# An antibody Fv against a bacterial WYL domain

A proline flanked by isoleucines marks this site on a bacterial WYL domain-containing protein. It lies in a hydrophobic loop, near strands bearing tyrosines, lysines and another isoleucine.

Target sequence: MKTEIFETAIKNRNRLRFLYGLNEVLIEPYYLTVEKNGSKVIYGKVYQSSEIKKFNYGRIANIKVLEKRKFSPVIPIIPLAS

Starting Fv: VH: QVQLVQSGAEVKKPGSSVKVSCKASGGSINNFAISWVRQAPGQGLEWMGWILPILGGANYAQKFQGRVIITADESSNTAYMELNSLKSEDTAVYYCAKGKQSDDFLEILNDGRTLMIWGQGTMVTVSS VL: DIVLTQTPLSLPVSLGDQASISCRSSQSLVNSNGNIYLHWYLQKPGQSPKLLIYKGSNRFSGVPDRFSGSGSGTDFTLKISRVEAEDLGVYFCSQGVVGPPVTFGAGTKLELK

No experiments were involved: all structures and binding effects were computed. Numbering runs sequentially along each chain, rather than by an antibody scheme. Each variant was made from, and compared with, the best design so far, called the template.

Initially, heavy-chain CDR-H2 lay against the target's V74–P76 loop and Y31, while CDR-H3 covered target Y31, Y43 and I52–K54. The light chain met target S50–I52.

## Variant 1

Heavy-chain W50E with light-chain V98Y was predicted to impair binding. Heavy-chain W50 had rested on target I75 and P76, whereas glutamate kept only P76, putting a charge beside a nonpolar loop. The light-chain tyrosine gave up valine's contact with target I52 and merely grazed S50 and V74. Either loss could have contributed.

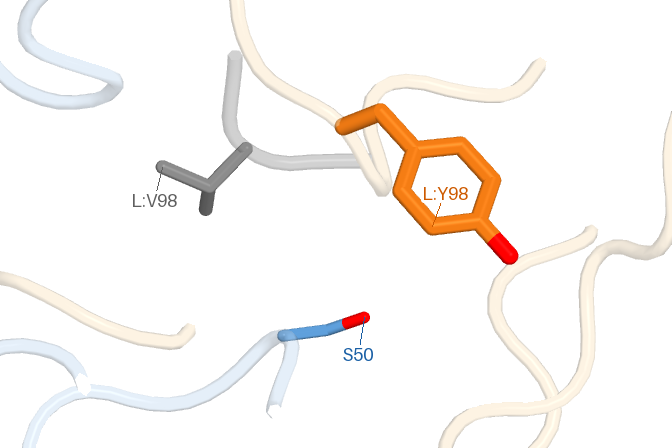
Light-chain V98Y near target S50, with the old binder laid onto the new pose; close-ups show old side chains in gray, new ones in orange and target residues in blue. These views use one predicted model apiece and draw its polar contacts as dashes; the discussion ignores those that don't recur across predictions.

## Variant 2

The variant carrying heavy-chain W50Y and G57L was predicted to bind better and became the template. Tyrosine retained target P76 but not I75. Where glycine had only brushed the loop, leucine lay against target P76, I77 and I78, and heavy-chain L109 also reached target Y43. Added hydrophobic coverage plausibly helped, although neither mutation was tested alone.

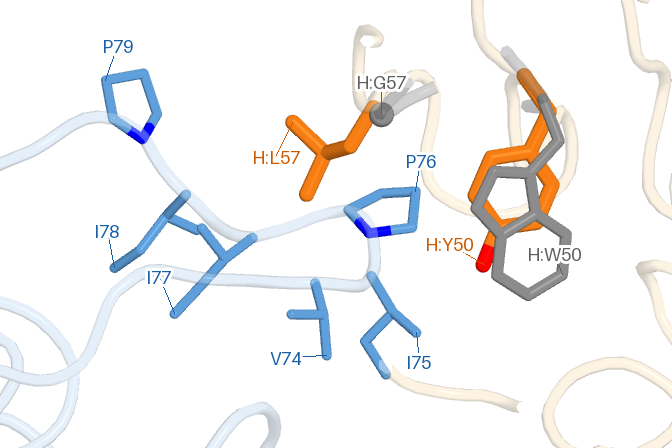
Heavy-chain G57L and W50Y beside target V74–P79.

## Variant 3

Heavy-chain A58K, L109I and N110P were predicted to impair binding severely. No reliable pose emerged. In the template, heavy-chain A58 skimmed target P76, L109 contacted target Y31, Y43 and I52, and N110 hydrogen-bonded to the target I52 backbone. Proline cannot donate a hydrogen bond and restricts the backbone, so it may have disturbed CDR-H3.

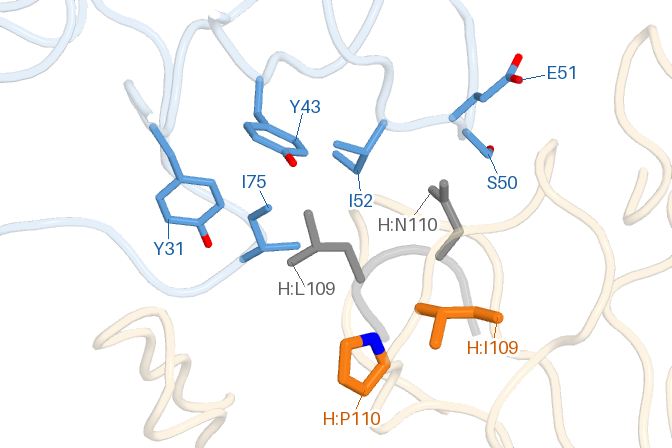
Heavy-chain L109I and N110P near target Y31, Y43 and I52, with the variant laid onto the template's pose.

## Variant 4

With heavy-chain L52M, L55T and N110Y, the Fv was predicted to bind far worse. Its placement was uncertain, leaving only the old contacts as clues. The two leucines had covered target P76 and Y31, respectively. Threonine offers less nonpolar surface, and tyrosine probably could not reproduce asparagine's short hydrogen bond to target I52.

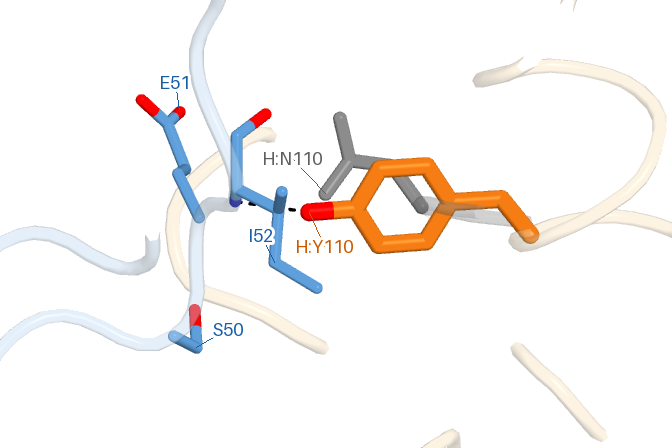
Heavy-chain N110Y beside target S50, E51 and I52.

## Variant 5

Heavy-chain L57A and N59F, together with light-chain V97R, were predicted to improve binding, and this variant became the template. Alanine surrendered most of leucine's contact with target P76–I78, but heavy-chain L55 picked up I78. Phenylalanine spanned target V74, I75 and P76, where asparagine had met just I75 and P76.

In CDR-L3, valine had scarcely reached target S50; arginine lay against it and formed a hydrogen bond. Light-chain Y37 also gained packing there. An aromatic ring on the nonpolar loop and a donor beside the serine both made chemical sense, but their contributions could not be separated.

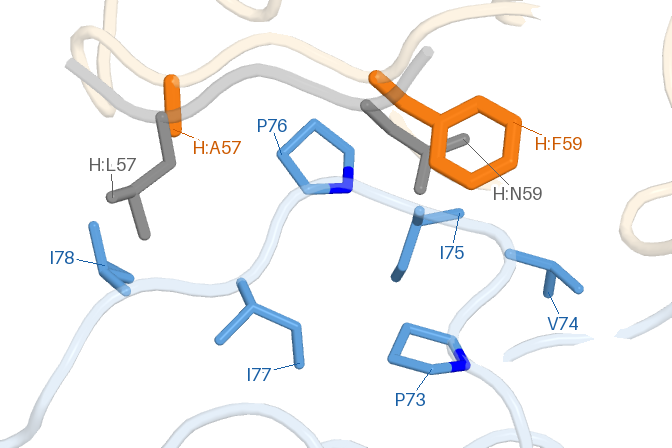
Heavy-chain N59F and L57A along target P73–I78.

## Variant 6

Combining heavy-chain L52V with light-chain Y37H and G99I was predicted to impair binding greatly. The model gave no dependable pose. Shorter side chains may have weakened the contacts of heavy-chain L52 with target P76 and of light-chain Y37 with target S50, which included a backbone hydrogen bond. Isoleucine also added bulk where glycine had skirted target K45 and V74.

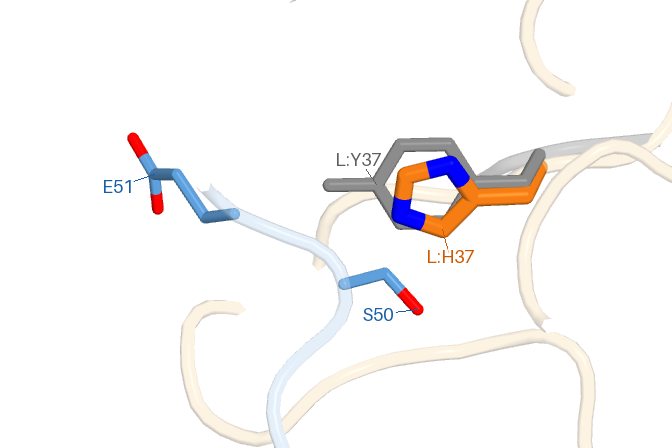
Light-chain Y37H near target S50 and E51, with the variant laid onto the template's pose.

## Variant 7

The pairing of heavy-chain N110F and light-chain Y37W was predicted to bind much worse. The Fv could not be placed with confidence. Both original residues had hydrogen-bonded to the target backbone, at I52 and S50 respectively. Phenylalanine has no polar group and tryptophan positions its donor differently, so both bonds may have been lost.

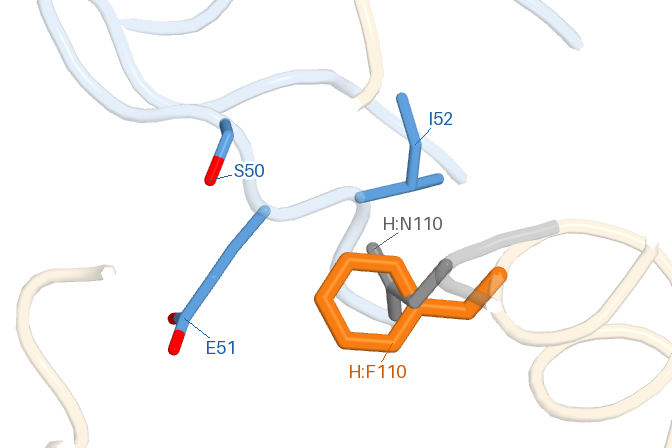
Heavy-chain N110F near target S50, E51 and I52.

## Variant 8

Heavy-chain N110W and R113I plus light-chain G99F were predicted to cause a large loss of binding. The pose was unresolved. The heavy-chain mutations replaced the residues bonded to the backbone of target I52 and V74 with largely nonpolar ones, while phenylalanine may have crowded the space near target K45.

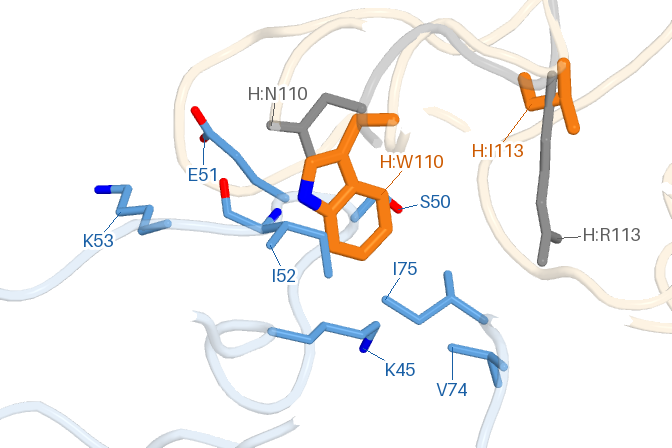
Heavy-chain N110W and R113I near target I52 and V74, with the variant laid onto the template's pose.

## Variant 9

Introducing heavy-chain Y50R and N110D with light-chain V98P gave a variant predicted to bind far worse. No trustworthy complex resulted. Arginine put a charge where tyrosine had covered target P76, and proline replaced a valine resting on target I52. Aspartate matches asparagine in size but lacks its amide donor, hinting that size alone was insufficient at heavy-chain 110.

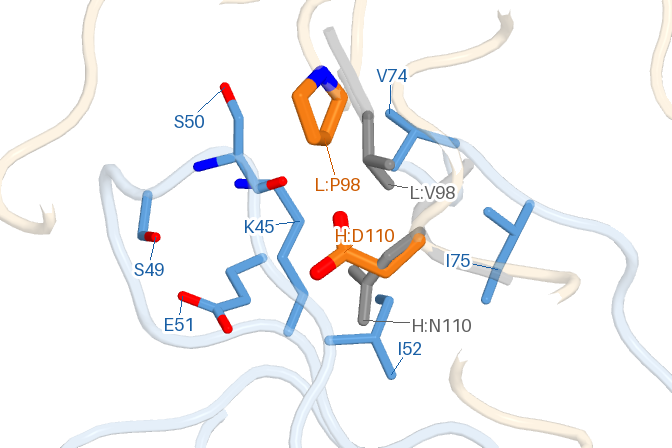
Light-chain V98P and heavy-chain N110D near target S50–I52 and V74, with the variant laid onto the template's pose.

## Variant 10

Heavy-chain Y50H and F59Y with light-chain N35R were predicted to impair binding sharply. Histidine only grazed target P76, and the new tyrosine kept target V74 and P76 but lost I75. Arginine, like asparagine, remained at the fringe of target E51. More polar rings perhaps suited the loop less well, though these modest shifts hardly explained so large a drop.

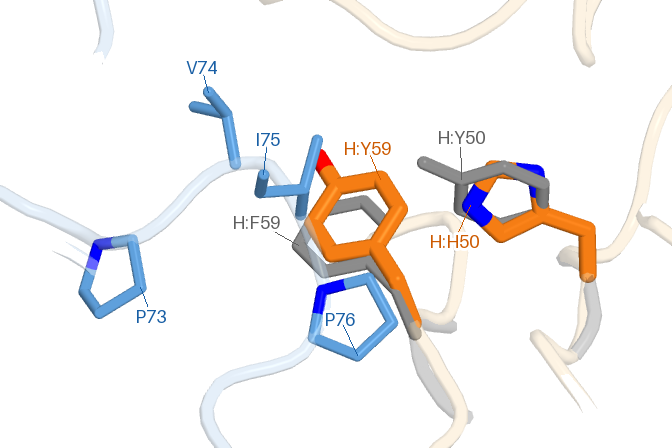
Heavy-chain F59Y and Y50H beside target P73–P76.

## Variant 11

The variant with heavy-chain Y50W and R113Y and light-chain R97L was predicted to bind worse. Tryptophan regained target I75, and heavy-chain F59 reached target P73. However, replacing the arginines removed the heavy-chain hydrogen bond to the target V74 backbone and the light-chain one to target S50. The extra packing apparently did not compensate.

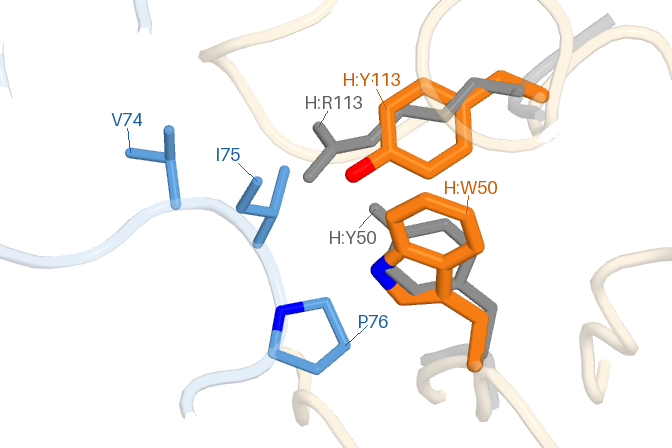
Heavy-chain Y50W and R113Y beside target V74, I75 and P76.

## Variant 12

Heavy-chain A57G and G112I with light-chain N31D were predicted to bind much worse. Both heavy-chain replacements made only glancing contact with the target's hydrophobic loop. Aspartate, replacing a neutral CDR-L1 residue, sat close to target E51 and probably repelled it. Despite new hydrogen bonds elsewhere, heavy-chain L106 lost target K54 and light-chain V98 lost target I52.

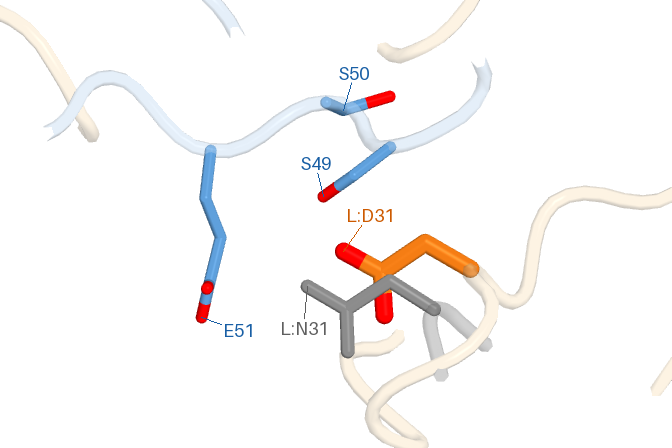
Light-chain N31D beside target S49, S50 and E51.

## Variant 13

Heavy-chain L106Y and R113T, alongside light-chain Y37N, were predicted to impair binding heavily. Tyrosine traded leucine's broad packing on target Y43 and I52–K54 for a hydrogen bond to E51. Threonine lost the bond to target V74. Light-chain positions 37 and 97 both lost their bonds to target S50, although light-chain N31 gained one. The new polar contacts seemed poor substitutes.

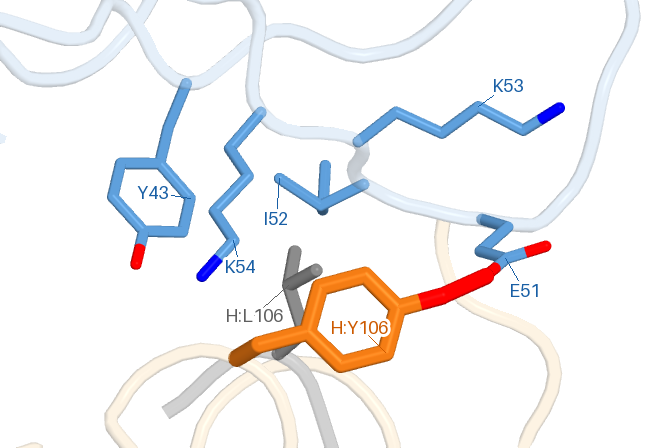
Heavy-chain L106Y near target Y43 and E51–K54.

## Variant 14

With heavy-chain F59N and light-chain Y37T and G99W, the Fv was predicted to bind far worse. Its position on the target was indeterminate. The mutations removed the rings lying on target V74–P76 and S50, and introduced a large one near target K45. Lost packing or crowding could have been responsible.

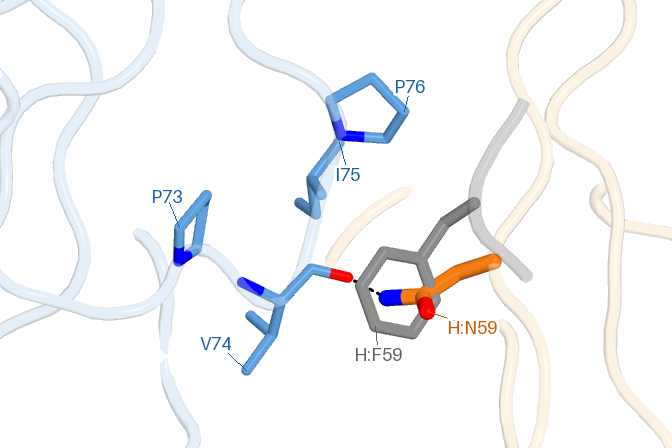
Heavy-chain F59N beside target P73–P76.

## Variant 15

Heavy-chain L109R and light-chain Y37F were predicted to impair binding severely. No credible pose was obtained. Arginine brought charge to a position that had rested on target Y31 and I52. Phenylalanine kept the ring but lacked the hydroxyl that presumably bonded to the target S50 backbone. Either change might have been costly.

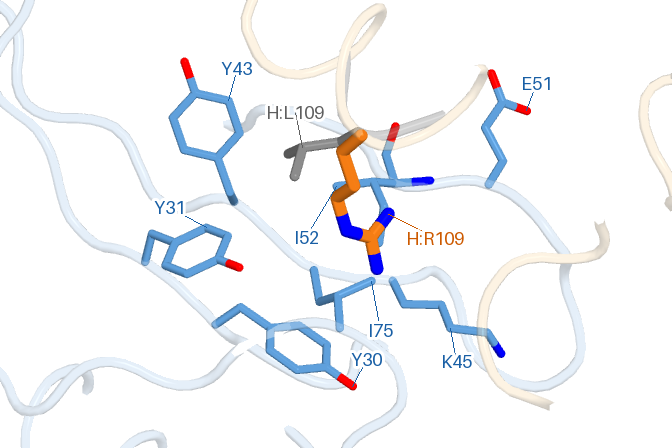
Heavy-chain L109R near target Y31, Y43 and I52, with the variant laid onto the template's pose.

## The resulting design

Variant 5 was the best overall, carrying heavy-chain W50Y, G57A and N59F and light-chain V97R relative to the start. It was predicted to bind far better than the starting Fv, with a confidently modelled interface.

Final Fv: VH: QVQLVQSGAEVKKPGSSVKVSCKASGGSINNFAISWVRQAPGQGLEWMGYILPILGAAFYAQKFQGRVIITADESSNTAYMELNSLKSEDTAVYYCAKGKQSDDFLEILNDGRTLMIWGQGTMVTVSS VL: DIVLTQTPLSLPVSLGDQASISCRSSQSLVNSNGNIYLHWYLQKPGQSPKLLIYKGSNRFSGVPDRFSGSGSGTDFTLKISRVEAEDLGVYFCSQGRVGPPVTFGAGTKLELK

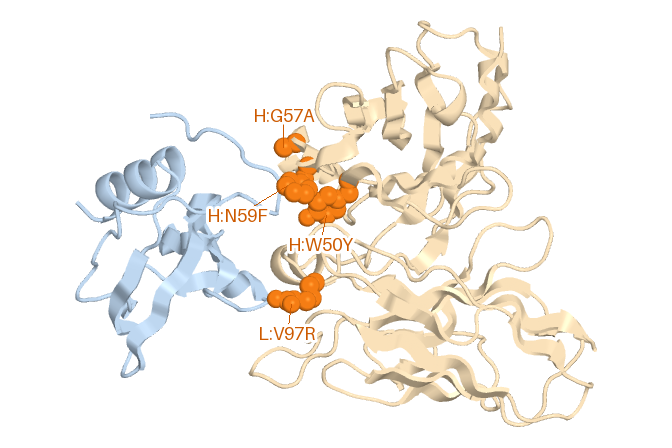
The final complex, with the target in pale blue, the binder in pale orange and side chains differing from the start as orange spheres.

## What the target wants

Because mutations always came in groups, preferences at single positions remain inferences. The predictions favored nonpolar coverage of the target's V74–I78 loop by heavy-chain Y50, L52, L55 and F59, with alanine sufficient at 57. Across target Y31, Y43 and I52–K54, they favored keeping hydrophobic heavy-chain F105, L106 and L109 and light-chain V98.

They also favored well-placed hydrogen-bonding groups: heavy-chain N110 and R113 at the backbone of target I52 and V74, light-chain Y37 and R97 at target S50, and light-chain N33 at target E51. Every variant replacing heavy-chain N110 or R113, or light-chain Y37, fared worse.

The predictions argued against charge at heavy-chain 50 or 109, an acidic residue beside target E51, bulk at light-chain G99, and giving up these hydrogen bonds for more hydrophobic surface.